Scientist: The target is an NADPH-dependent FMN reductase-like domain-containing protein from Bacteroidota.

Target sequence: MITIISGTNRPNANARLIAAIYAGLLQQMNIPHQILDLLEVPADFITTALYSNSGKNPAFNKLISMVEDSEKFVFIVPEYNGSFPGILKTFIDGLSYPNSFRNKKGALVGISTGTQGGALALSHLTDVLNYMGMHVLAAKPRLMHIHRNMEHGRVTNNLYLDLLQQQIDQFIIF

Starting minibinder: GRSRSDDDDEELRRILRRLQRILNDADGDDDDDEEDFAEFLELFEAFLKAARRSRFNGNKKLREMFNKLFRAFLRRARQ

Predicted starting complex, target first:
Amino acid sequence: MITIISGTNRPNANARLIAAIYAGLLQQMNIPHQILDLLEVPADFITTALYSNSGKNPAFNKLISMVEDSEKFVFIVPEYNGSFPGILKTFIDGLSYPNSFRNKKGALVGISTGTQGGALALSHLTDVLNYMGMHVLAAKPRLMHIHRNMEHGRVTNNLYLDLLQQQIDQFIIF
Amino acid sequence: GRSRSDDDDEELRRILRRLQRILNDADGDDDDDEEDFAEFLELFEAFLKAARRSRFNGNKKLREMFNKLFRAFLRRARQ
């Protein structure tokens, strides 16, 4: 089971589009997968599901079960303020250390509307995941100018589809 | 009685037809395109959830329908 984590809770975000494309590629290959969309995180989970409240929020527990039942994860990571989104870090803080990610495997996809491509976000998240015991695939596509026509990017979709497929081909045997 | 596999296949087929209709209608140039795209993504995610609970991968016709839909989706996402 591969869980694709859409790394933001913004509605209609580019990360949601990329997660859907990624899921479609896996579906074409008949690879079992699911999408964990951070929009589904309960709005009050910081006060109802973390630390001394661990295990007390049923909606959050369903998301935790998706993580616990998966061996591989794909993170679709927009860059917010020079790093990955805070909601993703807070979600990770709600997971069991070390068992939620220990010896599991991750692949990261950076997305950006600008030219930096999410490089810092990917570096920061890699360190966090490695601390949790996750092995992270070296191939990390950076999808710059993600808004196709508004970001000059007709050709970028075809190249980016190739980059995603190449990462998948490496990740399924990782 | 009709098997659960047949009922699942019919539900998946209905979802795929609805997804295709949304793509066909989204060739308009008005404000509806953003709402149609959001509806498409919600329904697309629902399709993937339903397929995971079913024997979708064992149904070649449904896989071919999905592949055609997904290619059409990728073409429109480039516009």

Every structure and binding outcome here is predicted by computation rather than measured.

Rate the binder edits F70W/F73G: do they help, hurt, or make no difference?

Colleague: They hurt predicted binding badly. In the binder's third helix, F70 rests on target I21, G24, L25 and Q28, and F73 on target L17 and I21. The variant has no reliable bound position. Tryptophan may crowd this largely nonpolar patch while glycine uncovers it and loosens the helix, but the effects cannot be separated.

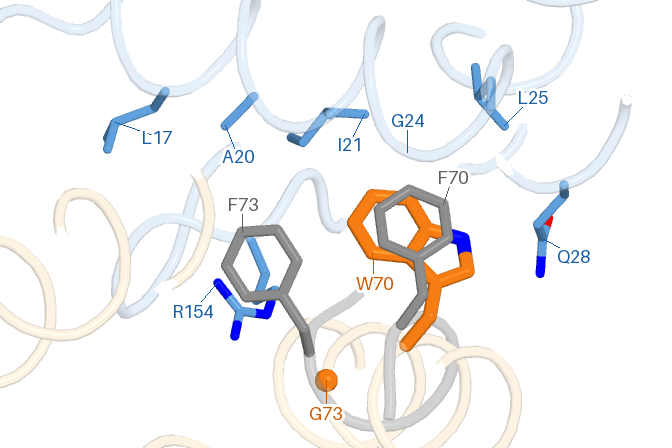
F70W/F73G near target L17, I21, G24, L25 and Q28, with old side chains gray, new ones orange and target residues blue. The close-ups each come from a single predicted structure, whose polar contacts are dashed; the discussion ignores those that don't recur across predictions.

Scientist: Does binding rise after R52S/F66T/R78H?

Colleague: No, it is predicted to fall sharply. R52, in the binder's second helix, touches target M1 and Q34. In the third, F66 lies against target Q27 and R78 hydrogen-bonds to target N158. Shorter side chains may lose that reach, and no convincing complex emerges.

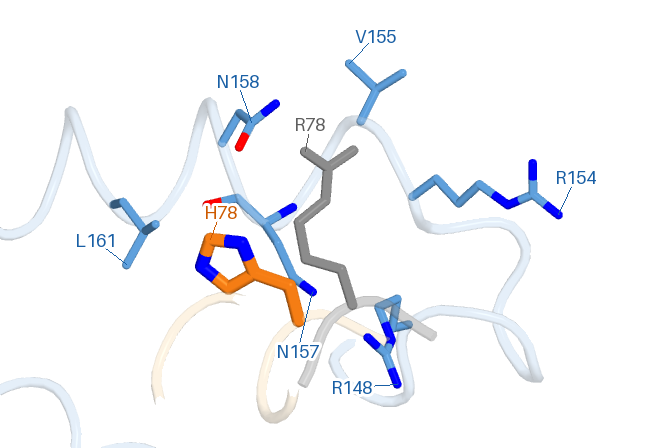
R78H laid onto the parent pose, near target R154, N157 and N158.

Scientist: Up, down, or flat: how does E45L/F66V affect binding?

Colleague: Far down in the prediction, with the binder's placement uncertain. Leucine cannot keep the salt bridge from second-helix E45 to target R16, and valine offers target Q27 less surface than F66 does. Either loss could matter.

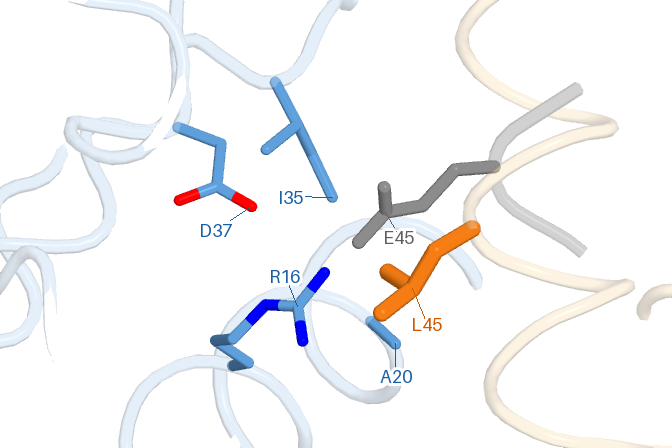
E45L beside target R16, A20, I35 and D37.

Scientist: If L48N were built, would it beat the parent sequence?

Colleague: Probably not; it is predicted to fall far short. Binder L48, in the second helix, leans on target Q27, and this edit alone leaves no dependable docking. Asparagine is polar and less suited to helices, so I infer a need for nonpolar packing, helix support, or both.

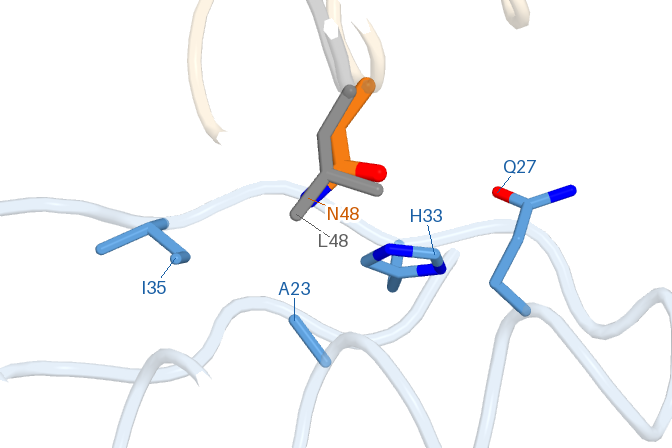
L48N beside target A23, Q27, H33 and I35.

Scientist: L41R/E42Q/R76E: keep or toss?

Colleague: Toss; modelled binding is much worse, and the complex is unresolved. Second-helix L41 nestles against target R16, so arginine there could bring positive charges together. Binder E42 only grazes R16 and binder R76 has no lasting contact, though this step clears neither of those edits.

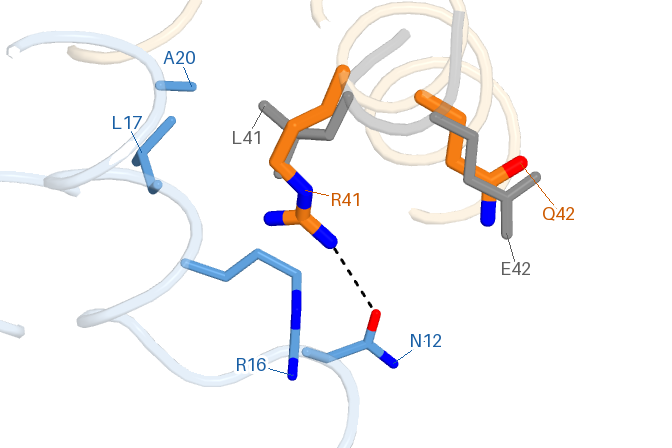
L41R/E42Q near target N12, R16, L17 and A20.

Scientist: How would you rate L48E/R52I/Q79L: helpful, harmful, or neutral?

Colleague: Very harmful, by prediction, with no trustworthy pose. Glutamate puts charge where binder L48 meets target Q27, consistent with a nonpolar preference there. But isoleucine also replaces the arginine reaching target M1 and Q34. Binder Q79, at the chain's end, has no regular partner to lose.

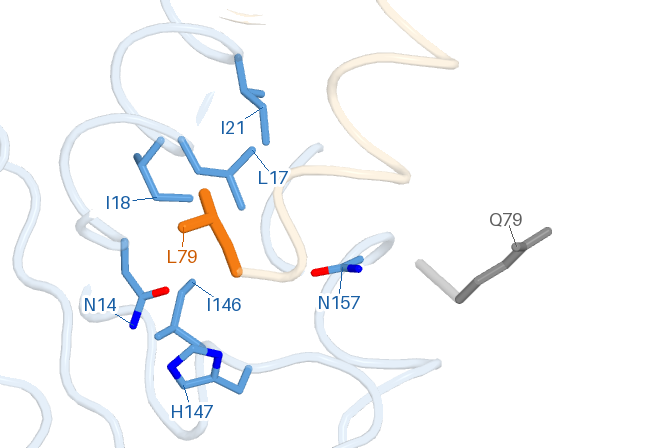
Q79L laid onto the parent pose, near target L17, I18, I21 and I146.

Scientist: Tell me whether binding rises after E45Q/F66H/R76H.

Colleague: No, computed binding drops steeply, and no clear docking remains. Glutamine removes the charge that pairs with target R16, and histidine makes the ring against target Q27 smaller and more polar. R76H removes no steady contact, so I suspect the other edits more.

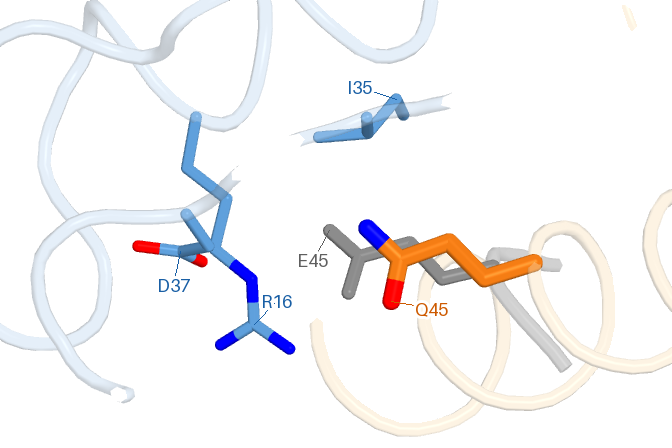
E45Q laid onto the parent pose, beside target R16, I35 and D37.

Scientist: Does F37I/F70I send binding up, down, or leave it flat?

Colleague: About flat in the prediction, so the starting design remains the parent sequence. Second-helix F37 touches target L17, whereas I37 has no consistent partner. Binder I70 keeps target G24 and picks up Q27, but gives up I21, L25 and Q28. Elsewhere, binder F44 gains target A23 and I35, and binder E45 gains I35, perhaps offsetting the loss of other contacts with target Q27 and M1.

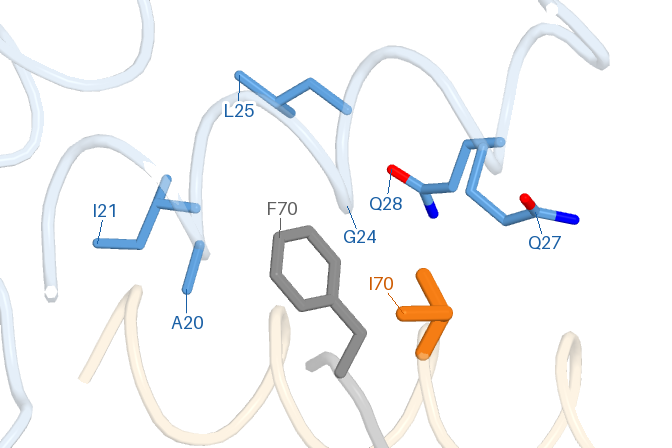
F70I among target I21, G24, L25, Q27 and Q28.

Scientist: Would F70W/F73D, once built, outbind the parent sequence?

Colleague: Probably not; it is expected to be far weaker and cannot be placed reliably. Aspartate brings charge to where binder F73 covers the hydrophobic target residues L17 and I21. The bulky F70W also appears in the first step, so it could account for both results.

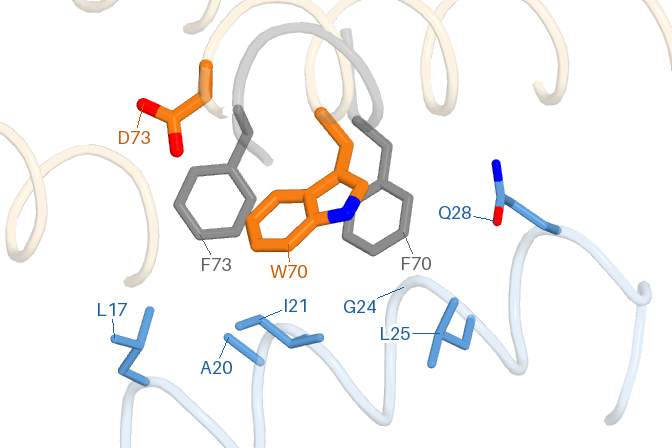
F70W/F73D laid onto the parent pose, near target L17, I21, G24 and L25.

Scientist: Keep or toss R52Q/R78S?

Colleague: Keep; predicted binding improves, and this becomes the parent sequence. Binder Q52 trades target M1 and Q34 for H33, resting against it and hydrogen-bonding to its backbone, which suits an amide. Binder S78 loses the bond to target N158 and just brushes R154. Binder E45, L48 and F66 gain target I35, A23 and Q28 respectively, while binder N57 loses its bond to target Q27. Neither edit is isolated, but both arginines are evidently replaceable.

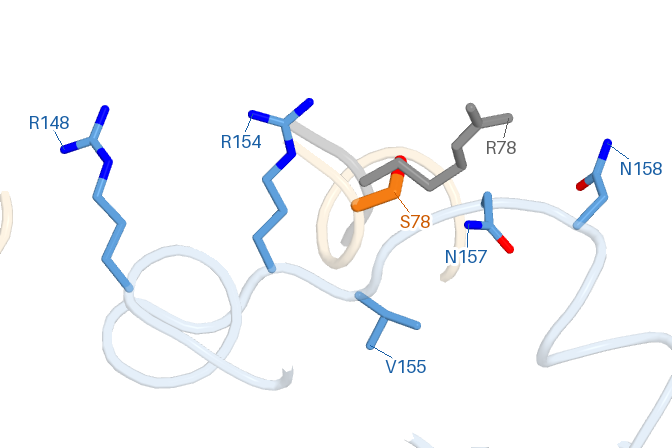
R78S near target R148, R154, N157 and N158.

Scientist: On that parent sequence, does F44H/Q52H/A77T help, hurt, or do neither?

Colleague: It hurts greatly in the prediction, leaving no credible bound arrangement. Second-helix F44 covers target A20, a small nonpolar spot that may suit histidine poorly. Binder H52 may miss the backbone bond to target H33. Third-helix A77 only skims target L17, but threonine could strain the helix. Any of these might contribute.

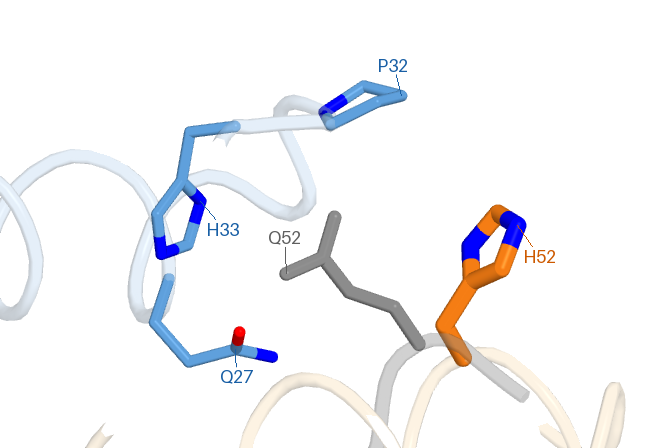
Q52H laid onto the parent pose, beside target Q27, P32 and H33.

Scientist: Does binding rise with F70H alone?

Colleague: No, predicted binding falls a long way. Binder H70 still touches target G24 and L25 and hydrogen-bonds to the backbone of I21, while binder F66 gains G24. However, phenylalanine's packing against target I21 and Q28 is gone. I infer that the hydrogen bond cannot repay placing a polar ring on this hydrophobic patch.

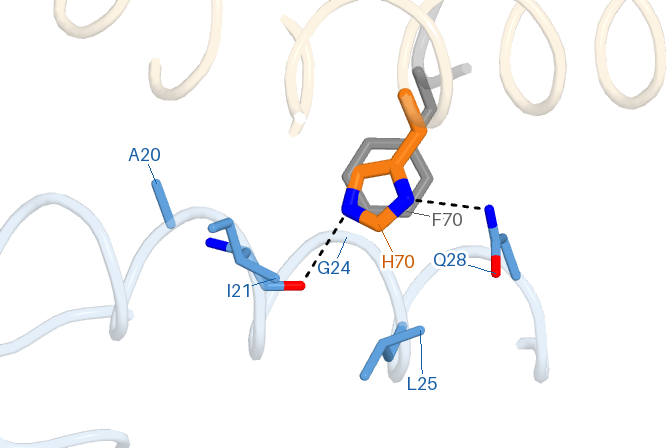
F70H among target A20, I21, G24, L25 and Q28.

Scientist: Up, down, or flat for F66I/N67P/F70L?

Colleague: Down by a wide computed margin, with no settled pose. The binder loses the F66 ring against target Q27 and Q28, the N67 amide bonded to Q28, and the F70 ring over target G24 and its neighbours. Proline may also kink the third helix, so this step says little about leucine itself.

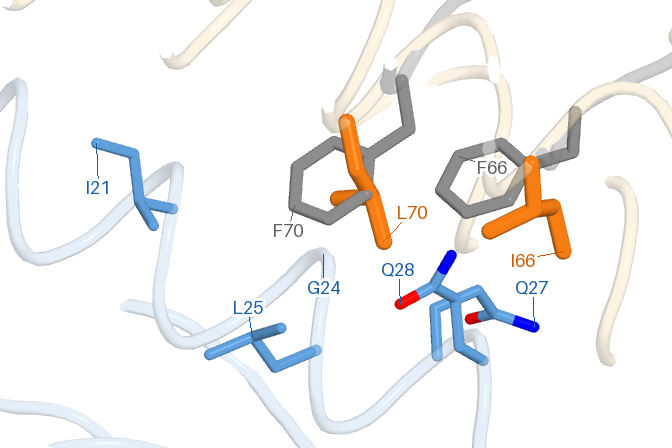
F70L and F66I laid onto the parent pose, near target I21, G24, L25, Q27 and Q28.

Scientist: Assuming R76Y were built, would it beat the parent sequence?

Colleague: Most likely, yes; predicted binding improves, and the edit carries forward. Neither arginine nor tyrosine at this third-helix position holds a steady target contact. Binder N57 regains its bond to target Q27, while binder Q52 loses its packing against target H33. These shifts do not clearly explain the gain.

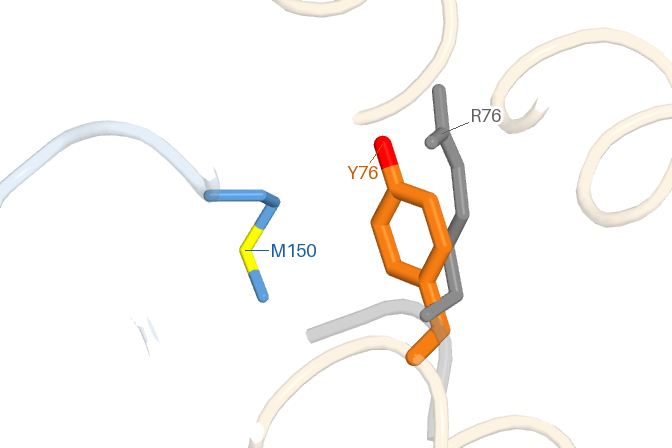
R76Y with target M150.

Scientist: E42D/F56Y/A77L: keep or toss, binding-wise?

Colleague: Keep; modelled binding improves. Binder D42 forms a salt bridge with target R16, which E42 only grazes. Binder L77 settles onto target L17 and I21, where alanine makes only glancing contact with L17, G153 and T156. In the binder's loop, Y56 lies against target Q27 as F56 does. Binder Q52 regains its packing on target H33, though binder E45 leaves target I35, and binder N57 and N67 lose their hydrogen bonds. The salt bridge and added hydrophobic cover are both plausible causes.

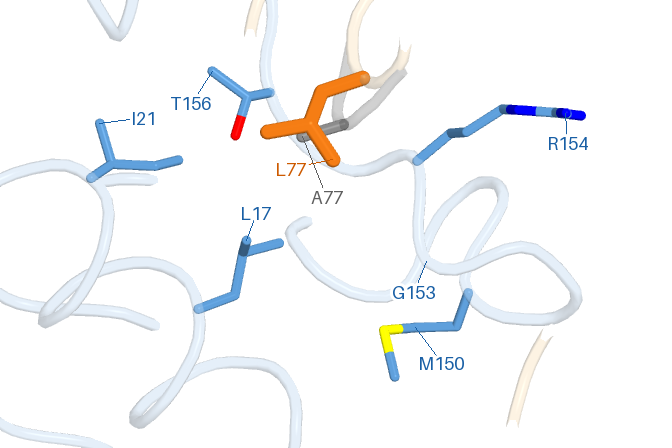
A77L near target L17, I21, G153 and T156.

Scientist: Which design is best overall?

Colleague: The one carrying E42D/R52Q/F56Y/R76Y/A77L/R78S, which has a confidently modelled interface and is predicted to bind far better than the start.

Its sequence: GRSRSDDDDEELRRILRRLQRILNDADGDDDDDEEDFAEFLDLFEAFLKAAQRSRYNGNKKLREMFNKLFRAFLRYLSQ

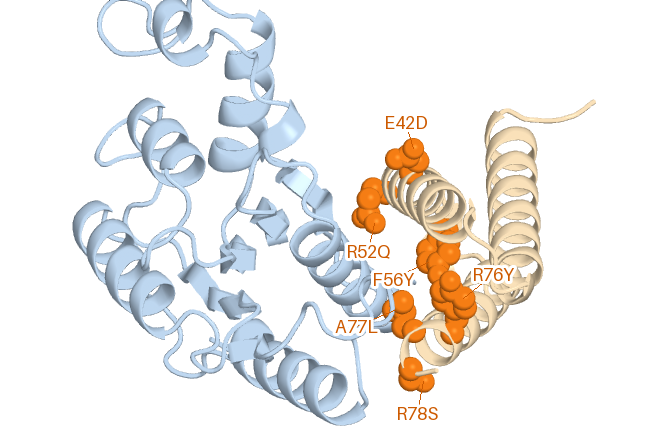
The final complex, with the target pale blue, the binder pale orange and side chains that differ from the start as orange spheres.

Scientist: What does this target want from a binder?

Colleague: The predictions favor nonpolar cover along the target helix from L17 to Q28, supplied by binder F37, F44, L48, F66, F70, L74 and L77. Single edits support this at positions 48 and 70, although isoleucines at 37 and 70 are tolerated together.

Around that core, they favor acidic side chains at binder 42 and 45 and leucine at 41 facing target R16, glutamine at binder 52 by target H33 and Q27, and an aromatic at binder 56 against Q27. Those preferences rest on combined edits. Tyrosine at binder 76 helps for reasons that remain unclear.

They disfavor polar replacements at binder 48 and 70, even when a hydrogen bond results. With less certainty, avoid replacing binder F66, putting positive charge beside target R16, or introducing glycine or proline into the binder's third helix.